# Editing a nanobody against a Pseudonocardia STAS domain-containing protein

The target is a STAS domain-containing protein from Pseudonocardia: MNPVPDGPVPGSTAPDGTTPDGTTREETVPGGAAVAEVVLEGELDISTLDGAMRRVEEAERDRPRLLVVDLSQLAFVDSSGVRLVLLAQERARAGGRRLAVRLGTGPALRVFQALGLLDKLDVLPPPPVGETAPGART

The starting nanobody, numbered sequentially like the target, is: EVQLVESGGGLVQAGGSLGLSCSASGLISSINTMGWYRQAPGKQREFVARIFSDGIAYYADTVKGRFTISRDNAKNTVYLQMNSLKPEDTAVYYCSSDRGYNNQYWGQGTLVTVSS

The predicted pose of the binder on its target:
């Protein structure tokens, strides 16, 4: 159905019932962008949770197709911060949208990893790779 | 096991365009996302673009507006259209796919050289 060989651009790929190519990087939808990002910094715990929740909820009001919650700059995150992310994921799923997180290499990664959540979320980008690629399973 | 094979790399003049493709084979039903990374000489591998199975794409800031990622789920192939190329885009480009955070697969890479 759609052309392929030269790395088809958005709008030219849709070979069979999967017509939408999802290829426009930042589409403007009615009322908002296709991708929104929220960067959380400092500590994410019960004392800061309300502010963080408001920032996430504001980004959600434009109903982006993808909401990125960037936790990579956090110095600390506890269970209330984890719950904030999981609730946001549930809201996105219920609305037919996608949530992804950026965990970085610091406290957020360690907490989400310890809770077994890395395979339950879309984590962006994947862990850095050095000159030697990571083993297939680490 | 998933195998990824890139193609389309080569030499191009600054300002030009180049399309890359990457075909996946093996246990492809388990692939969640596919994407592209690049590694310039002497630098660490960096993220370029990622596309989810539903077609949503996400880009590094350095390539937004110039590069477009797309995927053909029927052919298990991901594409990277690179326009307005700059010498800074010179790198080995790697296709990636994953089934979760710690289950990533990588291609062998294809060299893109952008001459000034």
């Amino acid at each position: 159905m759609n052309p392929v060989p030269d790395g088809p651009v958005p709008g030219s790929t849709a070979p069979d019932g999967t017509t939408p190519d999802g290829t426009t990087r930042e589409e403007t939808v009615p009322g908002g962008a296709a991708v929104a990002e929220v960067v959380l910094e400092g500590e994410l715990d019960i004392s800061t949770l309300d502010g963080a929740m408001r920032r996430v909820e504001e980004a959600e009001r434009d109903r982006p197709r993808l909401l990125v919650v960037d936790l990579s700059q956090l110095a600390f995150v506890d269970s209330s911060g984890v719950r904030l992310v999981l609730l946001a994921q549930e809201r996105a799923r219920a609305g037919g949208r996608r949530l992804a997180v950026r965990l970085g290499t610091g406290p957020a990664l360690r907490v989400f990893q310890a809770l077994g959540l890395l395979d339950k979320l879309d984590v962006l980008p994947p862990p850095p790779v050095g000159e030697t690629a990571p083993g297939a399973r680490t | 096991e998933v195998q990824l094979v890139e193609s389309g790399g080569g030499l191009v003049q600054a300002g030009g365009s180049l399309g890359l493709s990457c075909s996946a084979s093996g246990l492809i039903s388990s692939i969640n996302t596919m994407g592209w990374y690049r590694q310039a000489p002497g630098k660490q591998r960096e993220f370029v673009a990622r596309i989810f199975s539903d077609g949503i794409a996400y880009y590094a800031d350095t390539v937004k507006g110039r590069f477009t990622i797309s995927r053909d789920n029927a052919k298990n192939t991901v594409y990277l259209q690179m326009n307005s190329l700059k010498p800074e885009d010179t790198a080995v480009y790697y296709c990636s796919s994953d089934r979760g955070y710690n289950n990533q697969y990588w291609g062998q890479g294809t060299l893109v050289t952008v001459s000034s």

All structures and binding outcomes here are computed predictions, not measurements.

## Trial 1

Problem: What does F52Y+N102Y, which puts a tyrosine in each of the binder's CDR2 and CDR3 loops, do to the starting design?

Solution: Predicted affinity falls sharply, so the start remains the parent sequence, the design on which new edits are made. Binder F52 rests against target R98 and D122, while binder N102 only grazes target L118. The variant cannot be placed reliably on the target, so its contacts offer no explanation.

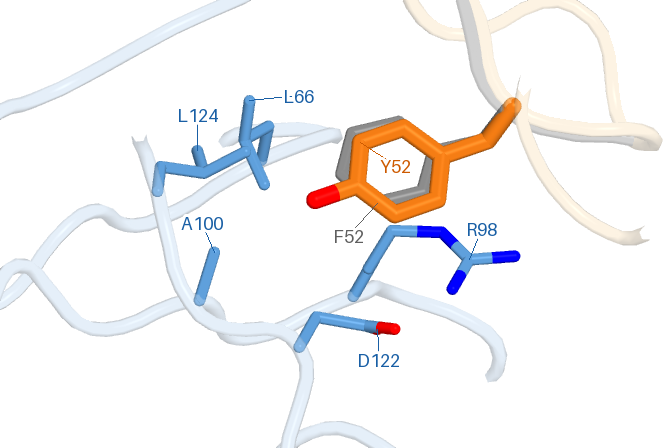
F52Y is overlaid on the starting pose near target L66, R98 and D122, with the old side chain gray, the new one orange and target residues blue. Here and below, any dashes link polar atoms that lie close in one sampled model; only those that persist from model to model count as bonds in the text.

## Trial 2

Problem: How does F52Y+S53D fare, with both edits in CDR2?

Solution: It is a better predicted binder and becomes the parent sequence. Binder Y52 keeps the ring contacts with target R98 and D122, reaches L66 and adds a hydrogen bond to D122. Where binder S53 only brushed target R98, the negatively charged D53 forms a salt bridge.

The pose shifts, and two more salt bridges appear, from binder R50 to target D122 and from binder D54 to target R65. Better charge pairing plausibly explains the gain, though neither edit is tested alone.

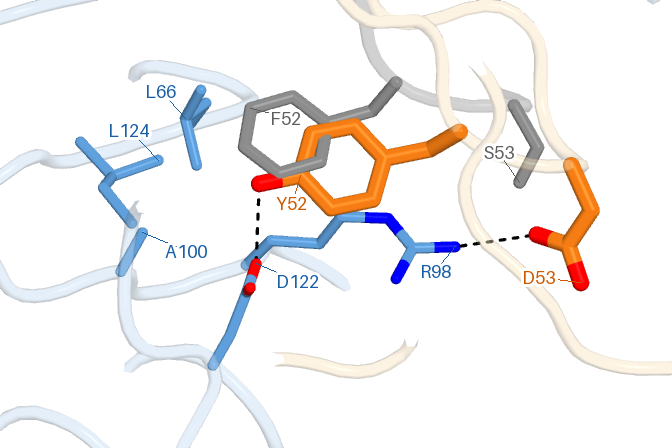
F52Y+S53D is shown with target L66, R98 and D122.

## Trial 3

Problem: What follows from R50E+I56P+R99K, two edits in CDR2 and one in CDR3?

Solution: The variant is far inferior by the score and is set aside. In the parent sequence, R50 pairs with target D122 and lies against L124, I56 leans on target R65 and L66, and R99 has no regular partner. No dependable complex emerges after the edits. Glutamate would face another acid, and proline may distort the CDR2 backbone, so either could be responsible.

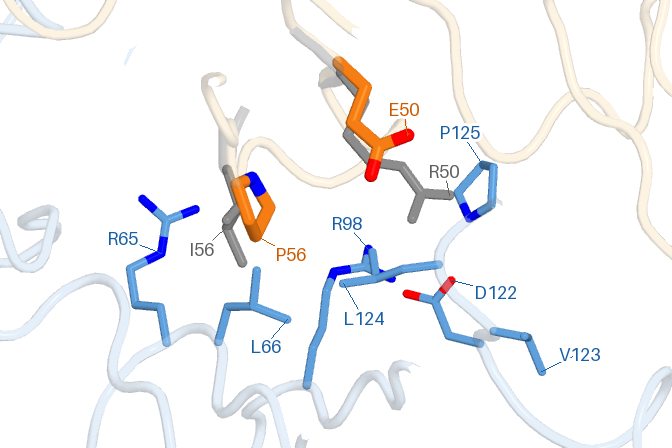
R50E+I56P is overlaid on the earlier pose beside target R65, L66, D122 and L124.

## Trial 4

Problem: Suppose only CDR3 changes, through D98S+G100A+Y101F. Which way does the prediction move?

Solution: Predicted affinity is lower, and the parent sequence stays. Binder D98 skims target P125, whereas S98 has no lasting contact, nor does either residue at binder position 100. Binder Y101 sits against target L118 and V123, but F101 meets L121 and D122 in a different pose. The tyrosine hydroxyl may help seat the loop, although the other edits could also reshape it.

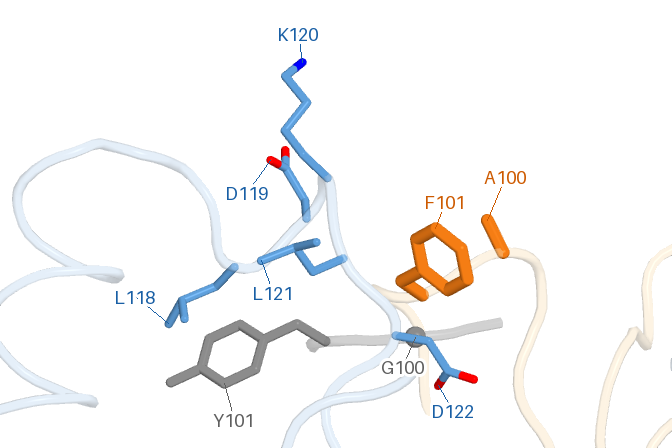
G100A+Y101F appears near target L118, L121 and D122, with the old binder laid onto the new pose.

## Trial 5

Problem: What happens when Y52R+Y101N exchanges two binder rings for polar side chains?

Solution: The design underperforms badly in silico and is dropped. Binder Y52 had covered target L66, R98 and D122, and binder Y101 had covered target L118 and V123. Their replacements yield no trustworthy pose. Both nonpolar patches probably lose cover, and the new arginine may be repelled by target R98.

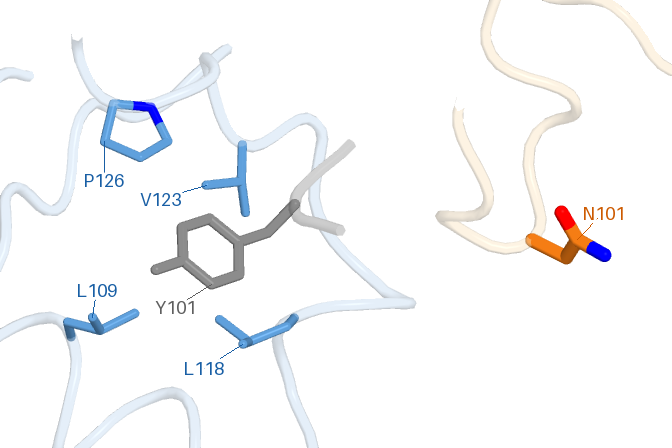
Y101N is overlaid on the earlier pose near target L109, L118 and V123.

## Trial 6

Problem: How does the binder respond to I56V+Y58Q in CDR2?

Solution: It becomes a much poorer predicted binder, so neither edit is kept. Binder I56 contacts target R65 and L66. Binder Y58 spreads over target V35, E37, L66, V68 and L124, with hydrogen bonds to E37 and R102. The variant's position is uncertain, but a likely cost is that glutamine, though able to hydrogen bond, cannot cover this largely hydrophobic surface as a ring does. Valine also trims the neighbouring side chain.

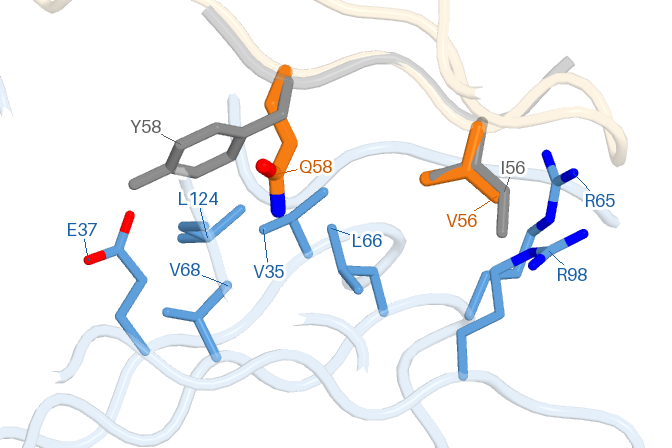
I56V+Y58Q is overlaid on the earlier pose with target V35, E37, R65 and L66.

## Trial 7

Problem: What is the effect of Y59F+N103G, one edit each in CDR2 and CDR3?

Solution: Predicted affinity falls steeply, and the parent sequence stands. Neither original binder residue touches the target consistently, yet the variant has no reliable pose. The contacts do not explain this, though glycine might loosen CDR3.

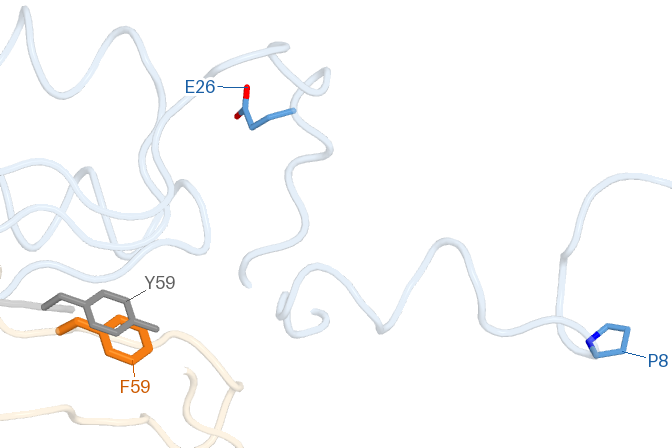
Y59F is shown with target P8 and E26.

## Trial 8

Problem: Where does G100N+N102Y, which enlarges two CDR3 residues, leave the design?

Solution: It outperforms the parent sequence in silico and takes its place. Binder N102 had no stable contact in that design, while Y102 lies against target L118 and D119 in a shifted pose. Binder position 100 has no steady partner before or after.

The added ring contact is a plausible source of the gain, although N100 could influence loop shape. Both edits of trial 1 are now carried forward, which suggests that their effect depends on the residues around them.

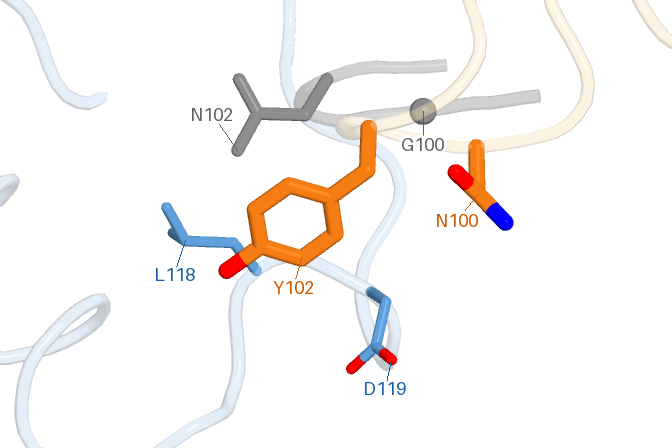
G100N+N102Y appears beside target L118 and D119, with the old binder laid onto the new pose.

## Trial 9

Problem: What comes of I28T+I31K+D98M, which makes CDR1 more polar and removes a charge from CDR3?

Solution: Predicted affinity rises, and all three edits enter the parent sequence. Binder positions 28 and 31 make no persistent contact in either form. Binder D98 has none at this stage, and M98 only grazes target D122 as the pose shifts. So little contact leaves the gain largely unexplained, though removing an acid near D122 might ease repulsion.

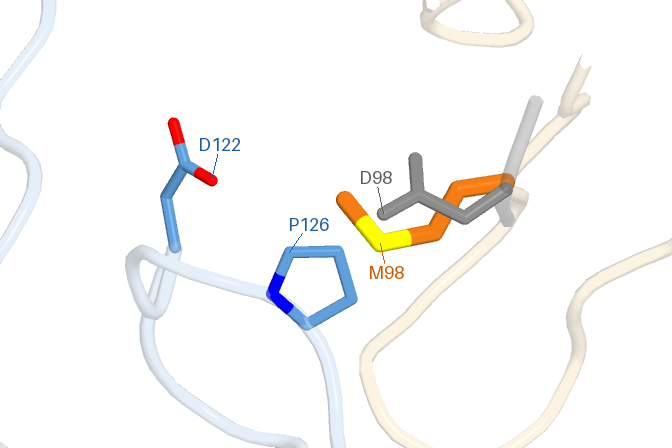
D98M is shown with target D122 and P126.

## Trial 10

Problem: How does Y52R+D53S+Y58W, all in CDR2, compare?

Solution: Its predicted affinity is far lower, and it is discarded. The edits remove the groups behind binder Y52's hydrogen bond to target D122, binder D53's salt bridge to target R98, and binder Y58's hydrogen bonds to target E37 and R102. No convincing pose remains. Tryptophan is still aromatic but may fit the tyrosine site poorly; its share of the loss cannot be separated out.

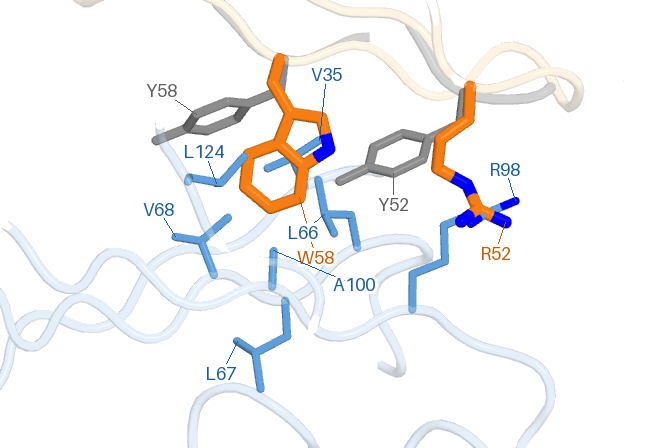
Y52R+Y58W is overlaid on the earlier pose near target V35, L66, R98 and L124.

## Trial 11

Problem: What should we expect from D54Y+Y105F, in CDR2 and CDR3?

Solution: This is a far poorer predicted binder, so the parent sequence is retained. Binder D54 forms salt bridges with both target R65 and R98, while binder Y105 scarcely reaches target A136. The variant cannot be positioned with confidence. Losing a compact acid between two arginines seems the likelier cause.

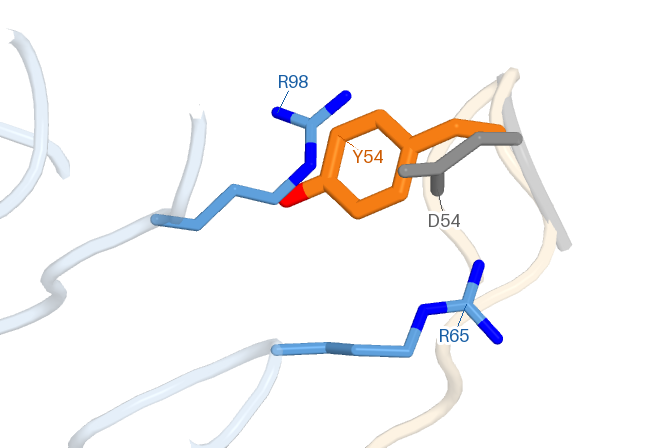
D54Y is overlaid on the earlier pose beside target R65 and R98.

## Trial 12

Problem: Two CDR3 tyrosines become branched residues in Y101T+Y105I. What is the result?

Solution: By the score it is greatly inferior, and it is not kept. Binder Y101 spans target L118, V123 and P127. In a shifted pose, T101 retains P127 and hydrogen bonds to the backbone of target L121, but gives up the other two. Binder I105 loses the faint contact with target A136. The new hydrogen bond apparently cannot repay the lost hydrophobic packing.

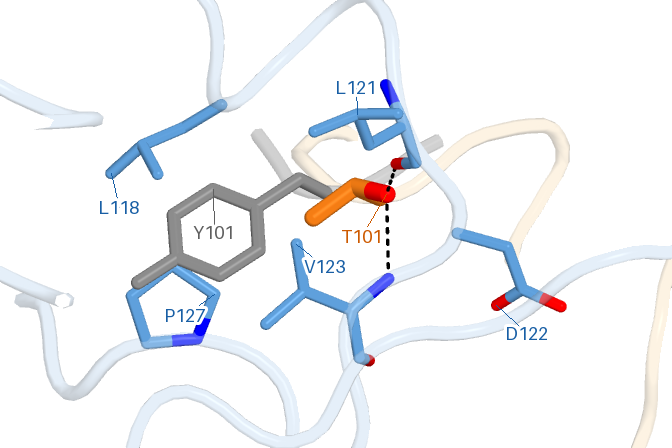
Y101T appears with target L118, L121, V123 and P127, with the old binder laid onto the new pose.

## Trial 13

Problem: And what of Y101E+Y102L, at adjacent CDR3 positions?

Solution: Predicted affinity falls a long way, leaving the parent sequence unchanged. Both binder tyrosines touch target L118, with Y101 also on V123 and P127 and Y102 on D119. The variant finds no credible pose. Glutamate would bring charge onto a nonpolar patch near the acidic D119, and leucine may not replace a flat ring.

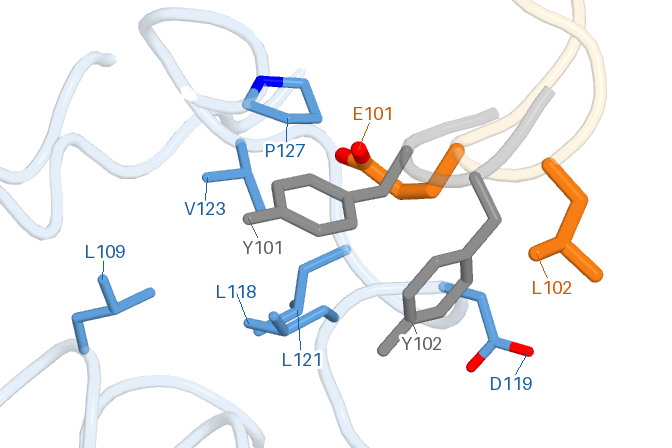
Y101E+Y102L is overlaid on the earlier pose near target L118, D119, V123 and P127.

## Trial 14

Problem: What if Y58I+Y101F makes one position in CDR2 and one in CDR3 purely hydrophobic?

Solution: The pair underperforms heavily in silico and is left behind. Binder I58 touches only target L66, losing the tyrosine's broad packing and its hydrogen bonds to target E37 and R102. As the pose shifts, binder F101 leaves target L118, V123 and P127 for K120, L121 and D122, much as in trial 4. Hydrophobicity alone seems insufficient for at least one of these sites.

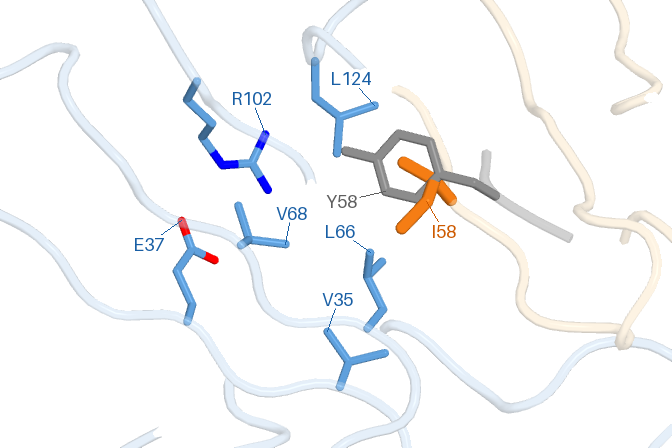
Y58I is shown with target V35, E37, L66 and R102.

## Trial 15

Problem: How does Y52R+Q104F do, with a charge added to CDR2 and a ring to CDR3?

Solution: Predicted affinity is much lower, and the edits are rejected. Binder Y52 had packed among target L66, R98 and D122, and binder Q104 against target P126; the new arrangement is unresolved. Every variant carrying Y52R fares poorly, consistent with an unfavorable charge beside target R98, although the edit never appears alone.

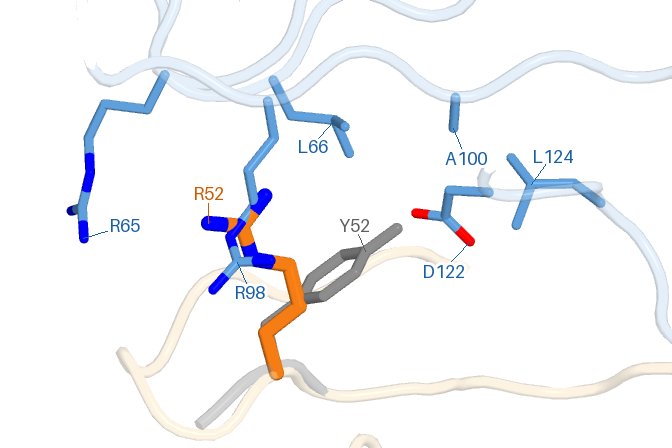
Y52R is overlaid on the earlier pose near target R65, L66, R98 and D122.

## Trial 16

Problem: What does replacing three binder tyrosines through Y52I+Y58Q+Y102K bring?

Solution: The outcome is a much poorer predicted binder, and the parent sequence holds. Binder Y52 and Y58 share target L66 and hydrogen bond to nearby charged residues, while binder Y102 covers target L118 and D119. Without them there is no well-defined pose. Lysine could in principle pair with D119, but any such benefit appears outweighed by the loss of the rings.

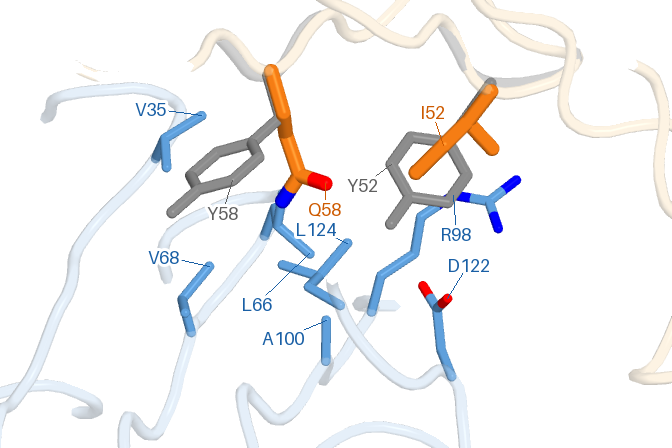
Y52I+Y58Q is overlaid on the earlier pose with target V35, L66, R98 and D122.

## Trial 17

Problem: Which way does D54T+Y102P, in CDR2 and CDR3, move the design?

Solution: It is inferior by a wide margin in the score and is not adopted. Neutral threonine cannot reproduce binder D54's salt bridges with target R65 and R98. Proline removes binder Y102's aromatic face from target L118 and D119 and may bend the loop. With no reliable pose, either explanation remains possible.

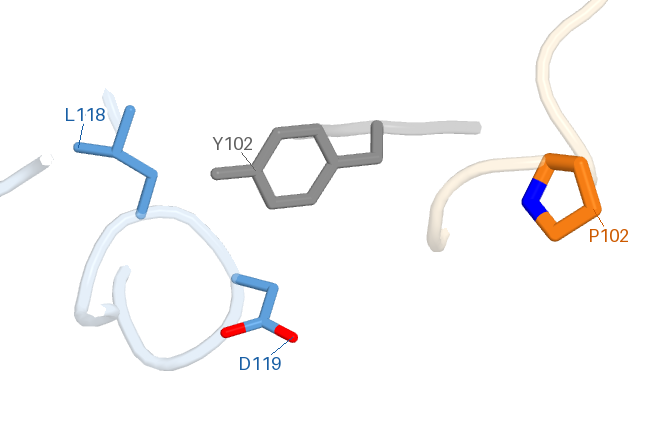
Y102P is overlaid on the earlier pose beside target L118 and D119.

## What this target wants from a binder

The best design comes from trial 9 and carries I28T+I31K+F52Y+S53D+D98M+G100N+N102Y. Its predicted affinity is far higher than that of the start, and its interface is modelled with moderate confidence.

Its sequence is: EVQLVESGGGLVQAGGSLGLSCSASGLTSSKNTMGWYRQAPGKQREFVARIYDDGIAYYADTVKGRFTISRDNAKNTVYLQMNSLKPEDTAVYYCSSMRNYYNQYWGQGTLVTVSS

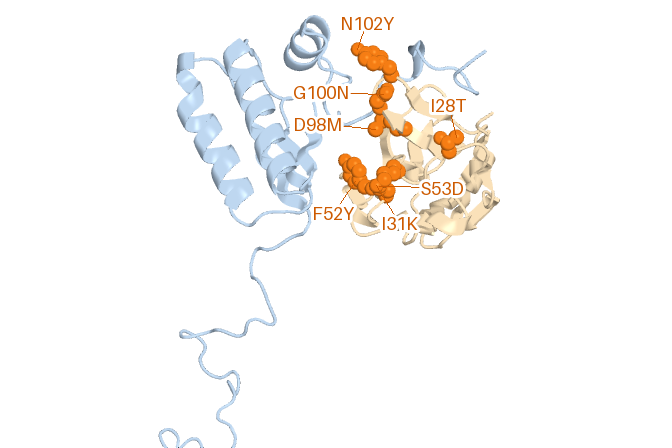
The final complex shows the target in pale blue, the binder in pale orange and side chains that differ from the start as orange spheres.

The predictions favor a CDR2 that combines tyrosines with complementary charges. Binder Y58 covers the target's strand surface around V35, L66 and V68 while hydrogen bonding to E37 and R102. Binder Y52 and I56 add packing at target L66, with Y52 also hydrogen bonding to target D122. Acids at binder positions 53 and 54 meet target R98, the latter reaching R65 too, and basic binder R50 pairs with target D122.

In CDR3, the predictions favor tyrosines at binder positions 101 and 102 over the target patch around L118. Binder Q104 and the framework residues Y37, F47 and R45 complete the interface along target P125, P126 and V129, although the framework's preferences are untested.

The predictions disfavor designs that replace the contacting tyrosines, remove the charge of binder D54, set like charges together, or introduce proline at these loop contacts. Since every trial combines edits, these preferences are firmer as a pattern than for any single residue.